Target, a TfoX N-terminal domain-containing protein from Nocardiaceae: MAYDELLADRIRDALRDQESLREQKMFGGLAFMVRDRMVVCVGTENRALLVRVDGVREPEYLQLDGAHHAVMGKGRSMGEGWITVDAEALTSEQALQFWVGAALEHHADT

Starting nanobody, numbered sequentially along the chain: QVQLVESGGGLVQAEGSLRLSCLVSGDIPSSYAMGWYRQAPGKQREFVARIGILGNIKYADSVRGRFTISKDNSKKTLYLQMGSLQPEDTAVYYCRLISLGNYWGQGTQVTVSS

Computed backbone of the complex, before any changes:
């Protein structure tokens, strides 16, 4: 199973200043861990980026281009605030930085 | 490349007010989250207030109703209006850029006398 290597490089660059950054294969993709907790996961082409955001604000995030509530195998919800973002919605650096920032915001709360 | 500079701290009597500022310089994205934290002597740094990337505001329970966070995007400045100050609010106050790197200011001292 292959993850999007070009997106992973962009995520690596966006997270370069984070404490204890490491990468771990999980969810069929490449998870980026800060202080041993996941910030984002780069997935396959159909679900380019998995992020966790503030669950109270999830409805607002879901109105944004390419955002979907994340599901596991068999279609089960991953829970509040888990969102996948389509590759087409991440082509600009502004969009990438927005979603990474949203994930970092939630990560800072936990 | 990014720098955060706090100002506005000082000595104030209980029940007084102060307004803290945090100037952001450097290359930052158009959407970002920022917040205030504080550290009293001998204690761990604690959350005070935050403006999230969607503009949502959060306060620590201990300051809700007394402090107001705001920002001016055109001036790249984050503010904390502190009212009804008590001696237990005495601390070094730090601003933080939450959604980009691990950027903290050097802090500004707030001392509330009884």
């Amino acid at each position: 199973m292959a993850y999007d290597e070009l997106l992973a490089d962009r995520i690596r660059d966006a997270l370069r200043d984070q404490e204890s950054l490491r990468e771990q294969k999980m969810f069929g993709g490449l998870a980026f861990m800060v202080r041993d907790r996941m910030v984002v996961c780069v997935g396959t082409e159909n679900r380019a980026l998995l992020v966790r955001v503030d669950g109270v604000r999830e409805p607002e995030y879901l109105q944004l281009d390419g955002a979907h509530h994340a599901v596991m195998g068999k279609g089960r919800s991953m829970g509040e605030g888990w969102i996948t973002v389509d590759a087409e919605a991440l082509t600009s650096e502004q969009a990438l930085q927005f979603w990474v920032g949203a994930a970092l915001e939630h990560h800072a709360d936990t | 490349q990014v720098q955060l500079v706090e100002s506005g701290g000082g000595l104030v009597q209980a029940e007084g007010s102060l307004r803290l500022s945090c100037l952001v310089s450097g290359d930052i994205p158009s959407s970002y989250a920022m917040g205030w934290y504080r550290q009293a002597p001998g204690k761990q740094r604690e959350f005070v207030a935050r403006i999230g990337i969607l503009g949502n505001i959060k306060y620590a329970d201990s300051v809700r109703g007394r402090f107001t966070i705001s920002k001016d995007n055109s001036k790249k400045t984050l503010y904390l209006q502190m009212g009804s100050l008590q001696p237990e609010d005495t601390a070094v106050y730090y601003c933080r850029l939450i959604s980009l790197g691990n950027y903290w200011g050097q802090g500004t001292q707030v001392t509330v006398s009884s």

All structures, and the effect of every sequence change, come from computational prediction rather than measurement.

## Variant 1: Y103S

Y103S against the starting design: predicted binding is equivalent. Binder Y103, in CDR3, has no consistent contact with the target, and neither does the serine. The aromatic ring appears to contribute little to this interface. The starting design remains the incumbent.

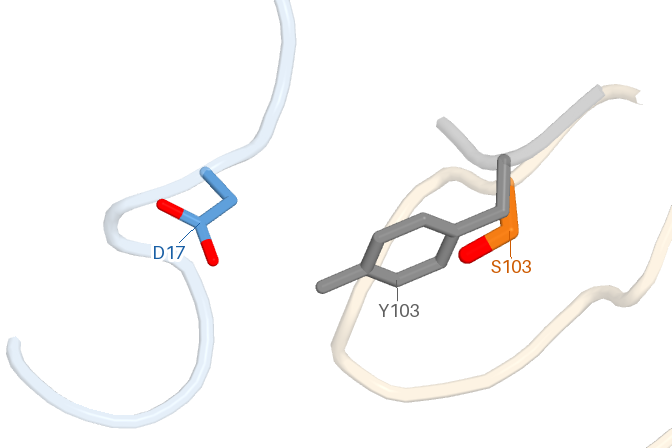
Y103S near target D17, with the old side chain in gray, the new one in orange and target residues in blue. The close-ups each come from a single predicted structure, whose polar contacts are dashed; the text goes by what most predictions agree on, which may be fewer bonds.

## Variant 2: L54V and I98F

In the computational screen, L54V with I98F is predicted to weaken binding greatly. In the incumbent, CDR2 residue L54 rests against target E60, Y61 and F98, while CDR3 residue I98 only grazes target L104, E105 and A108. The variant cannot be placed on the target with confidence, so there are no new contacts to compare. Valine may be too short to reach the aromatic pair, or phenylalanine too bulky for its site. Neither substitution is kept.

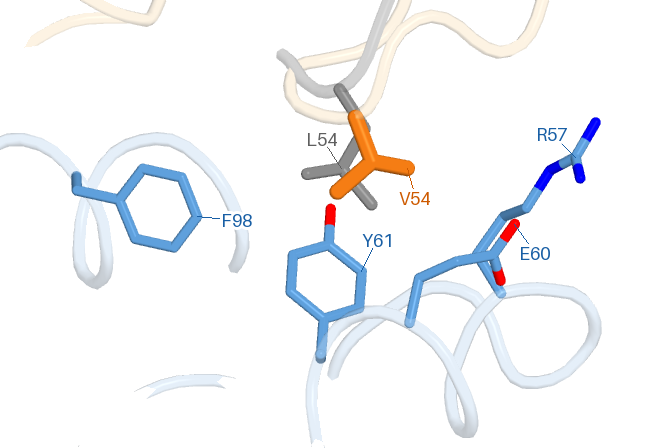
L54V with target R57, E60, Y61 and F98.

## Variant 3: I53A

The expectation for I53A is much weaker binding. Binder I53, in CDR2, lies against target Y61, F98, G101 and A102, and its backbone hydrogen-bonds to target E105. Alanine keeps the backbone bond but loses all of that packing.

Elsewhere, binder R50 gains a salt bridge and N56 a hydrogen bond, both to target D54, and binder K58 settles against target D109. These additions apparently cannot make up for leaving a hydrophobic patch uncovered. The incumbent stands.

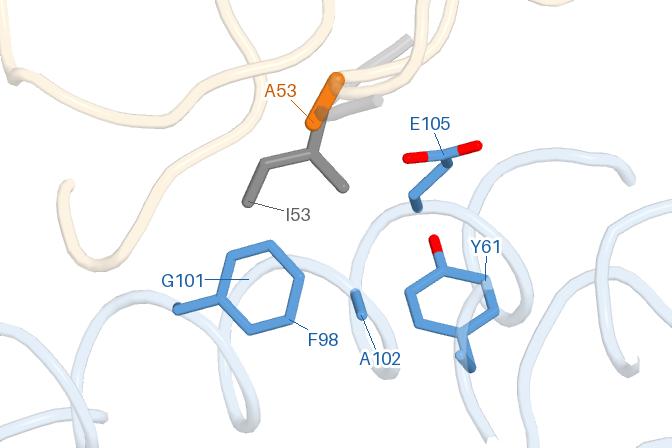
I53A with target Y61, F98, G101, A102 and E105.

## Variant 4: S31L and G52H

The binder with S31L and G52H is predicted to underperform the incumbent by a wide margin. Before the change, S31 in CDR1 touches target F98, and G52 in CDR2 just brushes target E105. Afterwards, no reliable binding pose emerges. Both substitutions add bulk where a small residue sits near the target, so crowding is plausible, though either one could be responsible. Both are dropped.

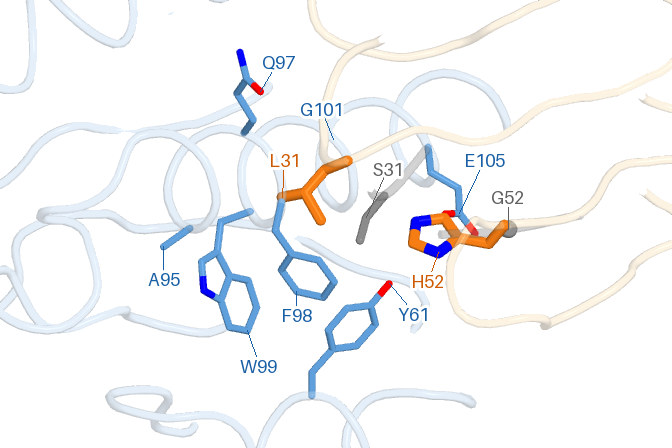
S31L and G52H laid onto the earlier design's pose, with target Y61, A95, Q97, F98, W99, G101 and E105.

## Variant 5: I53V

In the I53V variant, modelled recognition of the target is poorer. Valine preserves the packing on target Y61, F98 and A102 and the backbone bond to E105, but no longer reaches target G101. Binder N56 gains a hydrogen bond to target E105.

The penalty is smaller than with alanine, which suggests that it follows how much of the patch is left uncovered. Because target G101 has no side chain, the binder must supply the bulk to fill the space above it. I53 stays.

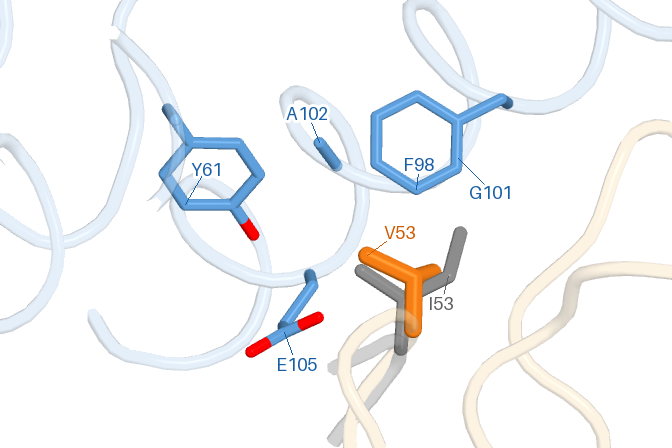
I53V with target Y61, F98, G101, A102 and E105.

## Variant 6: L100Q

L100Q against the incumbent: predicted binding is better. The CDR3 leucine makes only glancing contact with target Q18 and L104. Glutamine lies against target A14, Q97 and V100, and its backbone forms a hydrogen bond to target Q18.

A flexible side chain with a polar tip may suit this mixed polar and nonpolar surface better than leucine does. Since the new bond uses the backbone, part of the benefit may come from how the loop sits. The L100Q variant becomes the incumbent.

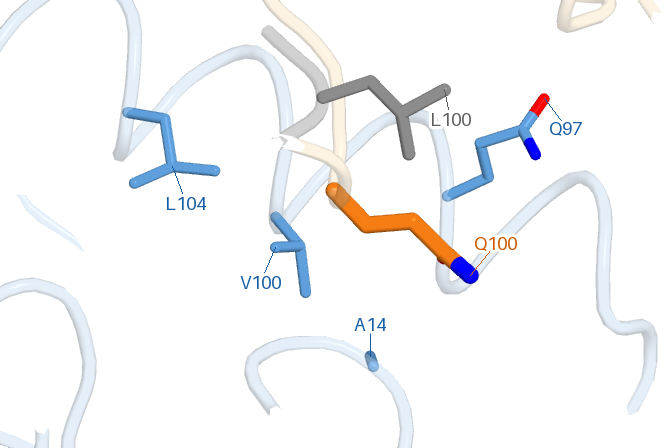
L100Q with target A14, Q97, V100 and L104.

## Variant 7: I53L and N56K

The screen predicts that I53L with N56K weakens binding sharply. Leucine retains target F98, G101 and A102 and the backbone bond to E105, but loses Y61. Further along CDR2, lysine lies against target R57 as asparagine did, now placing one positive charge beside another. The backbone hydrogen bond from binder S30 to target Q97 also disappears.

Poorer shape fit and charge repulsion are both plausible, and this variant cannot separate them. Neither substitution is carried forward.

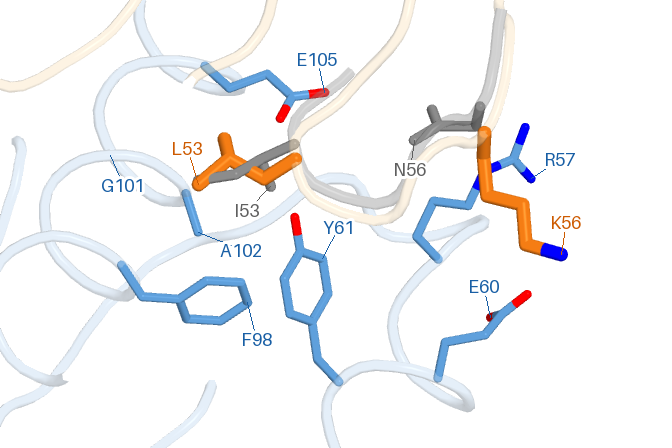
I53L and N56K with target R57, E60, Y61, F98, G101, A102 and E105.

## Variant 8: I98L

I98L is expected to weaken binding. In the current incumbent, binder I98 sits against target L104 and E105, whereas leucine only skims E105 and A108. Binder L54 also loses its contact with target E60. The two side chains are the same size, so the likely issue is shape: isoleucine branches closer to the backbone and seems to fit this helix face more snugly. I98 is retained.

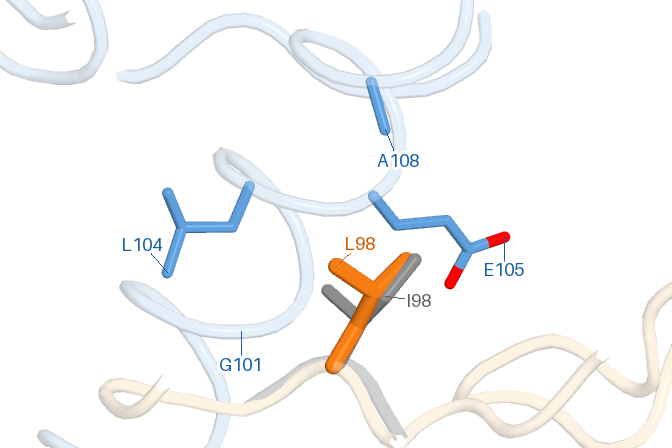
I98L with target G101, L104, E105 and A108.

## Variant 9: R50Y and N102D

The binder with R50Y and N102D falls far short of the incumbent in predicted binding. R50, in CDR2, rests on target E105 and forms salt bridges with both E105 and D109. N102, in CDR3, is in marginal contact with target Q18. The variant yields no trustworthy pose.

Tyrosine cannot form those salt bridges, and aspartate adds negative charge near a target loop containing D17 and E19. Either could be costly against such an acidic surface. Both are discarded.

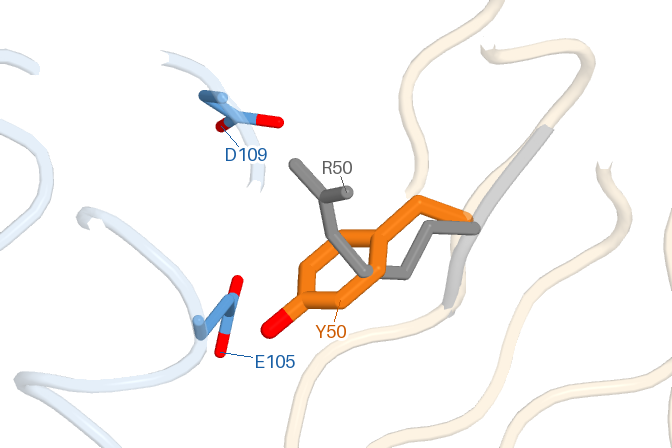
R50Y laid onto the earlier design's pose, with target E105 and D109.

## Variant 10: N56H

With N56H, computed recognition of the target is better. Histidine keeps the contact that asparagine makes with target R57 and adds a hydrogen bond to target E60. Its ring can lie along an arginine while offering a donor to a nearby carboxylate, usually without carrying a full positive charge. That combination probably explains the gain. N56H joins L100Q in the incumbent.

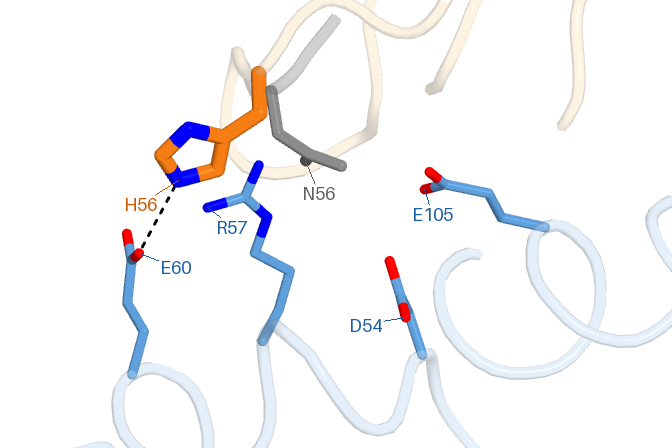
N56H with target D54, R57, E60 and E105.

## Variant 11: P29A and R50K

P29A with R50K, against the incumbent: predicted binding is better. In CDR1, alanine settles onto target Q97, which proline only brushed. Lysine at binder position 50 preserves the packing on target E105 and the salt bridges to E105 and D109.

Other contacts shift too. Binder S30 trades a hydrogen bond to target Q97 for one to Q94, and binder S99 gains contact with target G101. Binder K58 loses a salt bridge to target D109, and binder I98 leaves target L104. Removing proline may let CDR1 seat more closely, but the gain cannot be assigned to either substitution alone. Both are carried into the new incumbent.

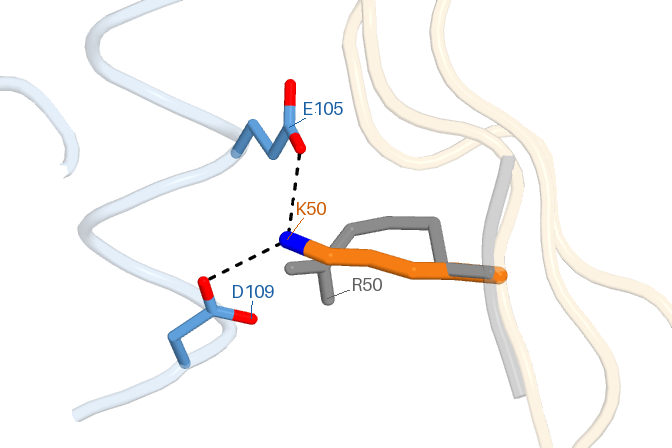
R50K with target E105 and D109.

## Variant 12: S99Q

In the screen, S99Q is predicted to weaken binding. The CDR3 serine fits against target G101, while the longer glutamine only grazes target G101 and L104. Binder I98 regains target L104 and binder Q100 contacts target A14, but two hydrogen bonds go: binder S30 to target Q94, and the backbone of binder G101 to target Q18. A small residue probably lets the loop approach the helix more closely. S99 stays.

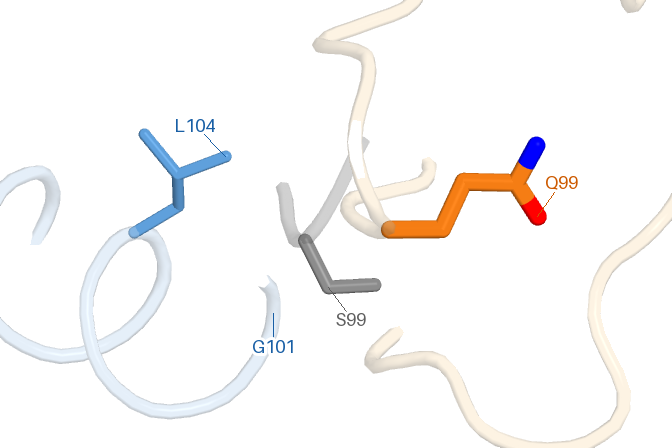
S99Q with target G101 and L104.

## Variant 13: Y103H

Y103H is expected to leave binding about the same. By now binder Y103 faintly touches target D17. Histidine makes no lasting contact, although neighboring binder N102 comes to rest on target D17. As with serine earlier, the position behaves as peripheral and tolerant. The incumbent is unchanged.

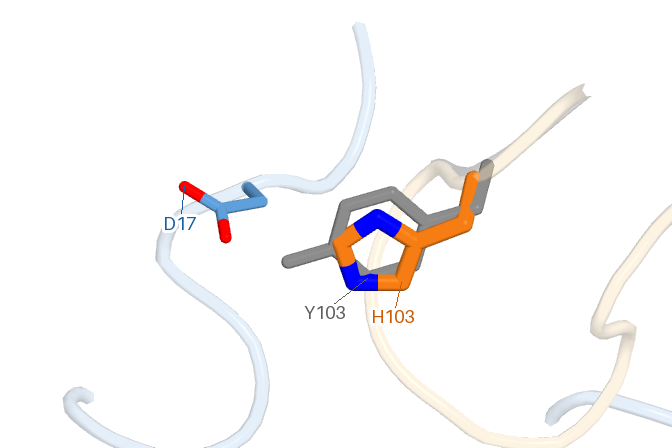
Y103H near target D17.

## Variant 14: H56Y

The binder with H56Y roughly matches the incumbent in predicted binding. Tyrosine keeps both the contact with target R57 and the hydrogen bond to E60. It also packs against E60, while binder L54 loses its own contact with that residue. Either ring bearing a hydrogen-bond donor appears to serve here. With no clear gain, H56 remains.

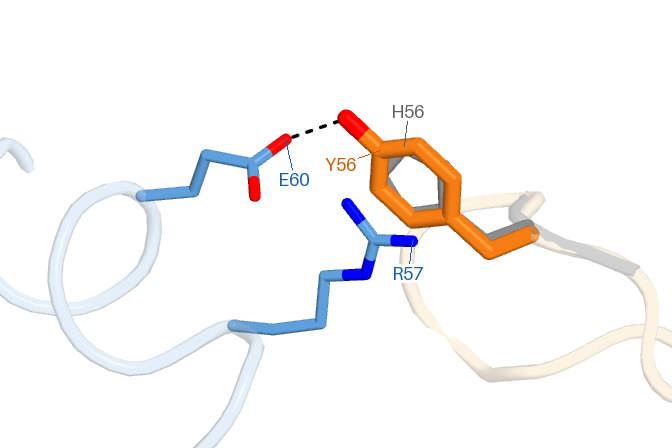
H56Y with target R57 and E60.

## Variant 15: G101K

In the G101K variant, predicted recognition is poorer. Binder G101, in CDR3, hydrogen-bonds through its backbone to target Q18. Lysine loses that bond and instead lies against target D17, forming a salt bridge. An exposed salt bridge often contributes little because water competes for both charges, and glycine may permit a loop shape that lysine disfavors. The glycine is kept.

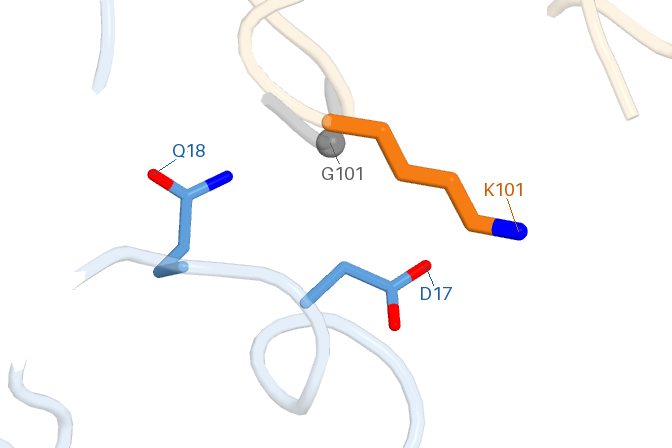
G101K with target D17 and Q18.

## Variant 16: I53L and N102I

I53L with N102I, against the incumbent: predicted binding is worse. Leucine keeps target F98 and A102 and the backbone bond to E105, but loses target Y61 and G101. Binder N102 only brushes target D17, Q18 and E19, whereas isoleucine there packs against target L104 and A108 and makes a backbone hydrogen bond to Q18.

Binder R96 gains a salt bridge to target D109, and binder I98 regains target L104. However, binder A33 loses its contact with target E105, K50 its salt bridge to E105, and S99 its contact with target G101. Both I53L variants lose target Y61, which casts suspicion on the leucine, although it is never tested alone. Neither substitution is kept.

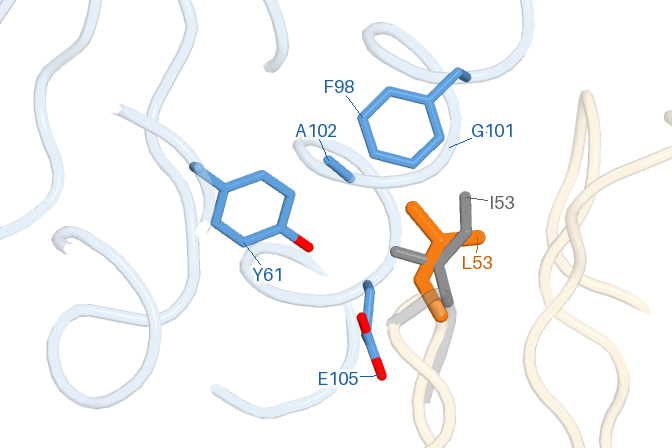
I53L with target Y61, F98, G101, A102 and E105.

## Final design

The best design overall is variant 11, carrying P29A, R50K, N56H and L100Q: QVQLVESGGGLVQAEGSLRLSCLVSGDIASSYAMGWYRQAPGKQREFVAKIGILGHIKYADSVRGRFTISKDNSKKTLYLQMGSLQPEDTAVYYCRLISQGNYWGQGTQVTVSS

Its predicted binding is far better than that of the starting design, and its interface is modelled with confidence.

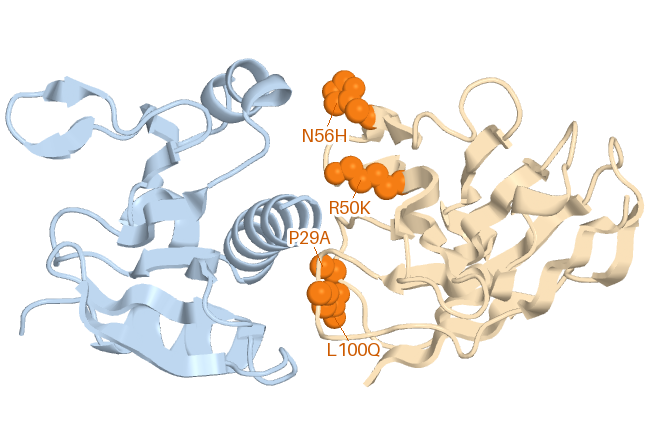
The final complex, with the target in pale blue, the binder in pale orange and the side chains that differ from the start as orange spheres.

## What this target wants

The predictions favor a hydrophobic CDR2 core, with binder I53 covering target Y61, F98, G101 and A102, and binder L54 beside it on Y61 and F98. Around that core, they favor a positive side chain at binder position 50 for target E105 and D109, and histidine or tyrosine at 56 to lie along target R57 and hydrogen-bond to E60.

In CDR1, the favored design uses small residues: A29, S30, S31 and A33 meet target Q97, Q94, F98 and E105, respectively. In CDR3, the predictions favor isoleucine at 98 against target E105, serine at 99 against target G101, and glycine at 101 for its backbone bond to target Q18. Glutamine is preferred to leucine at 100, although its contacts do not remain steady in the final design. Binder position 103 is tolerant.

The predictions argue against shortening I53, swapping I98 for leucine, or placing long side chains at binder positions 99 and 101. With less certainty, because these changes come in pairs, they also discourage leucine at 53, added bulk at 31 and 52, lysine at 56 and loss of the charge at 50. New contacts at the edges do not appear to repay a loosened core.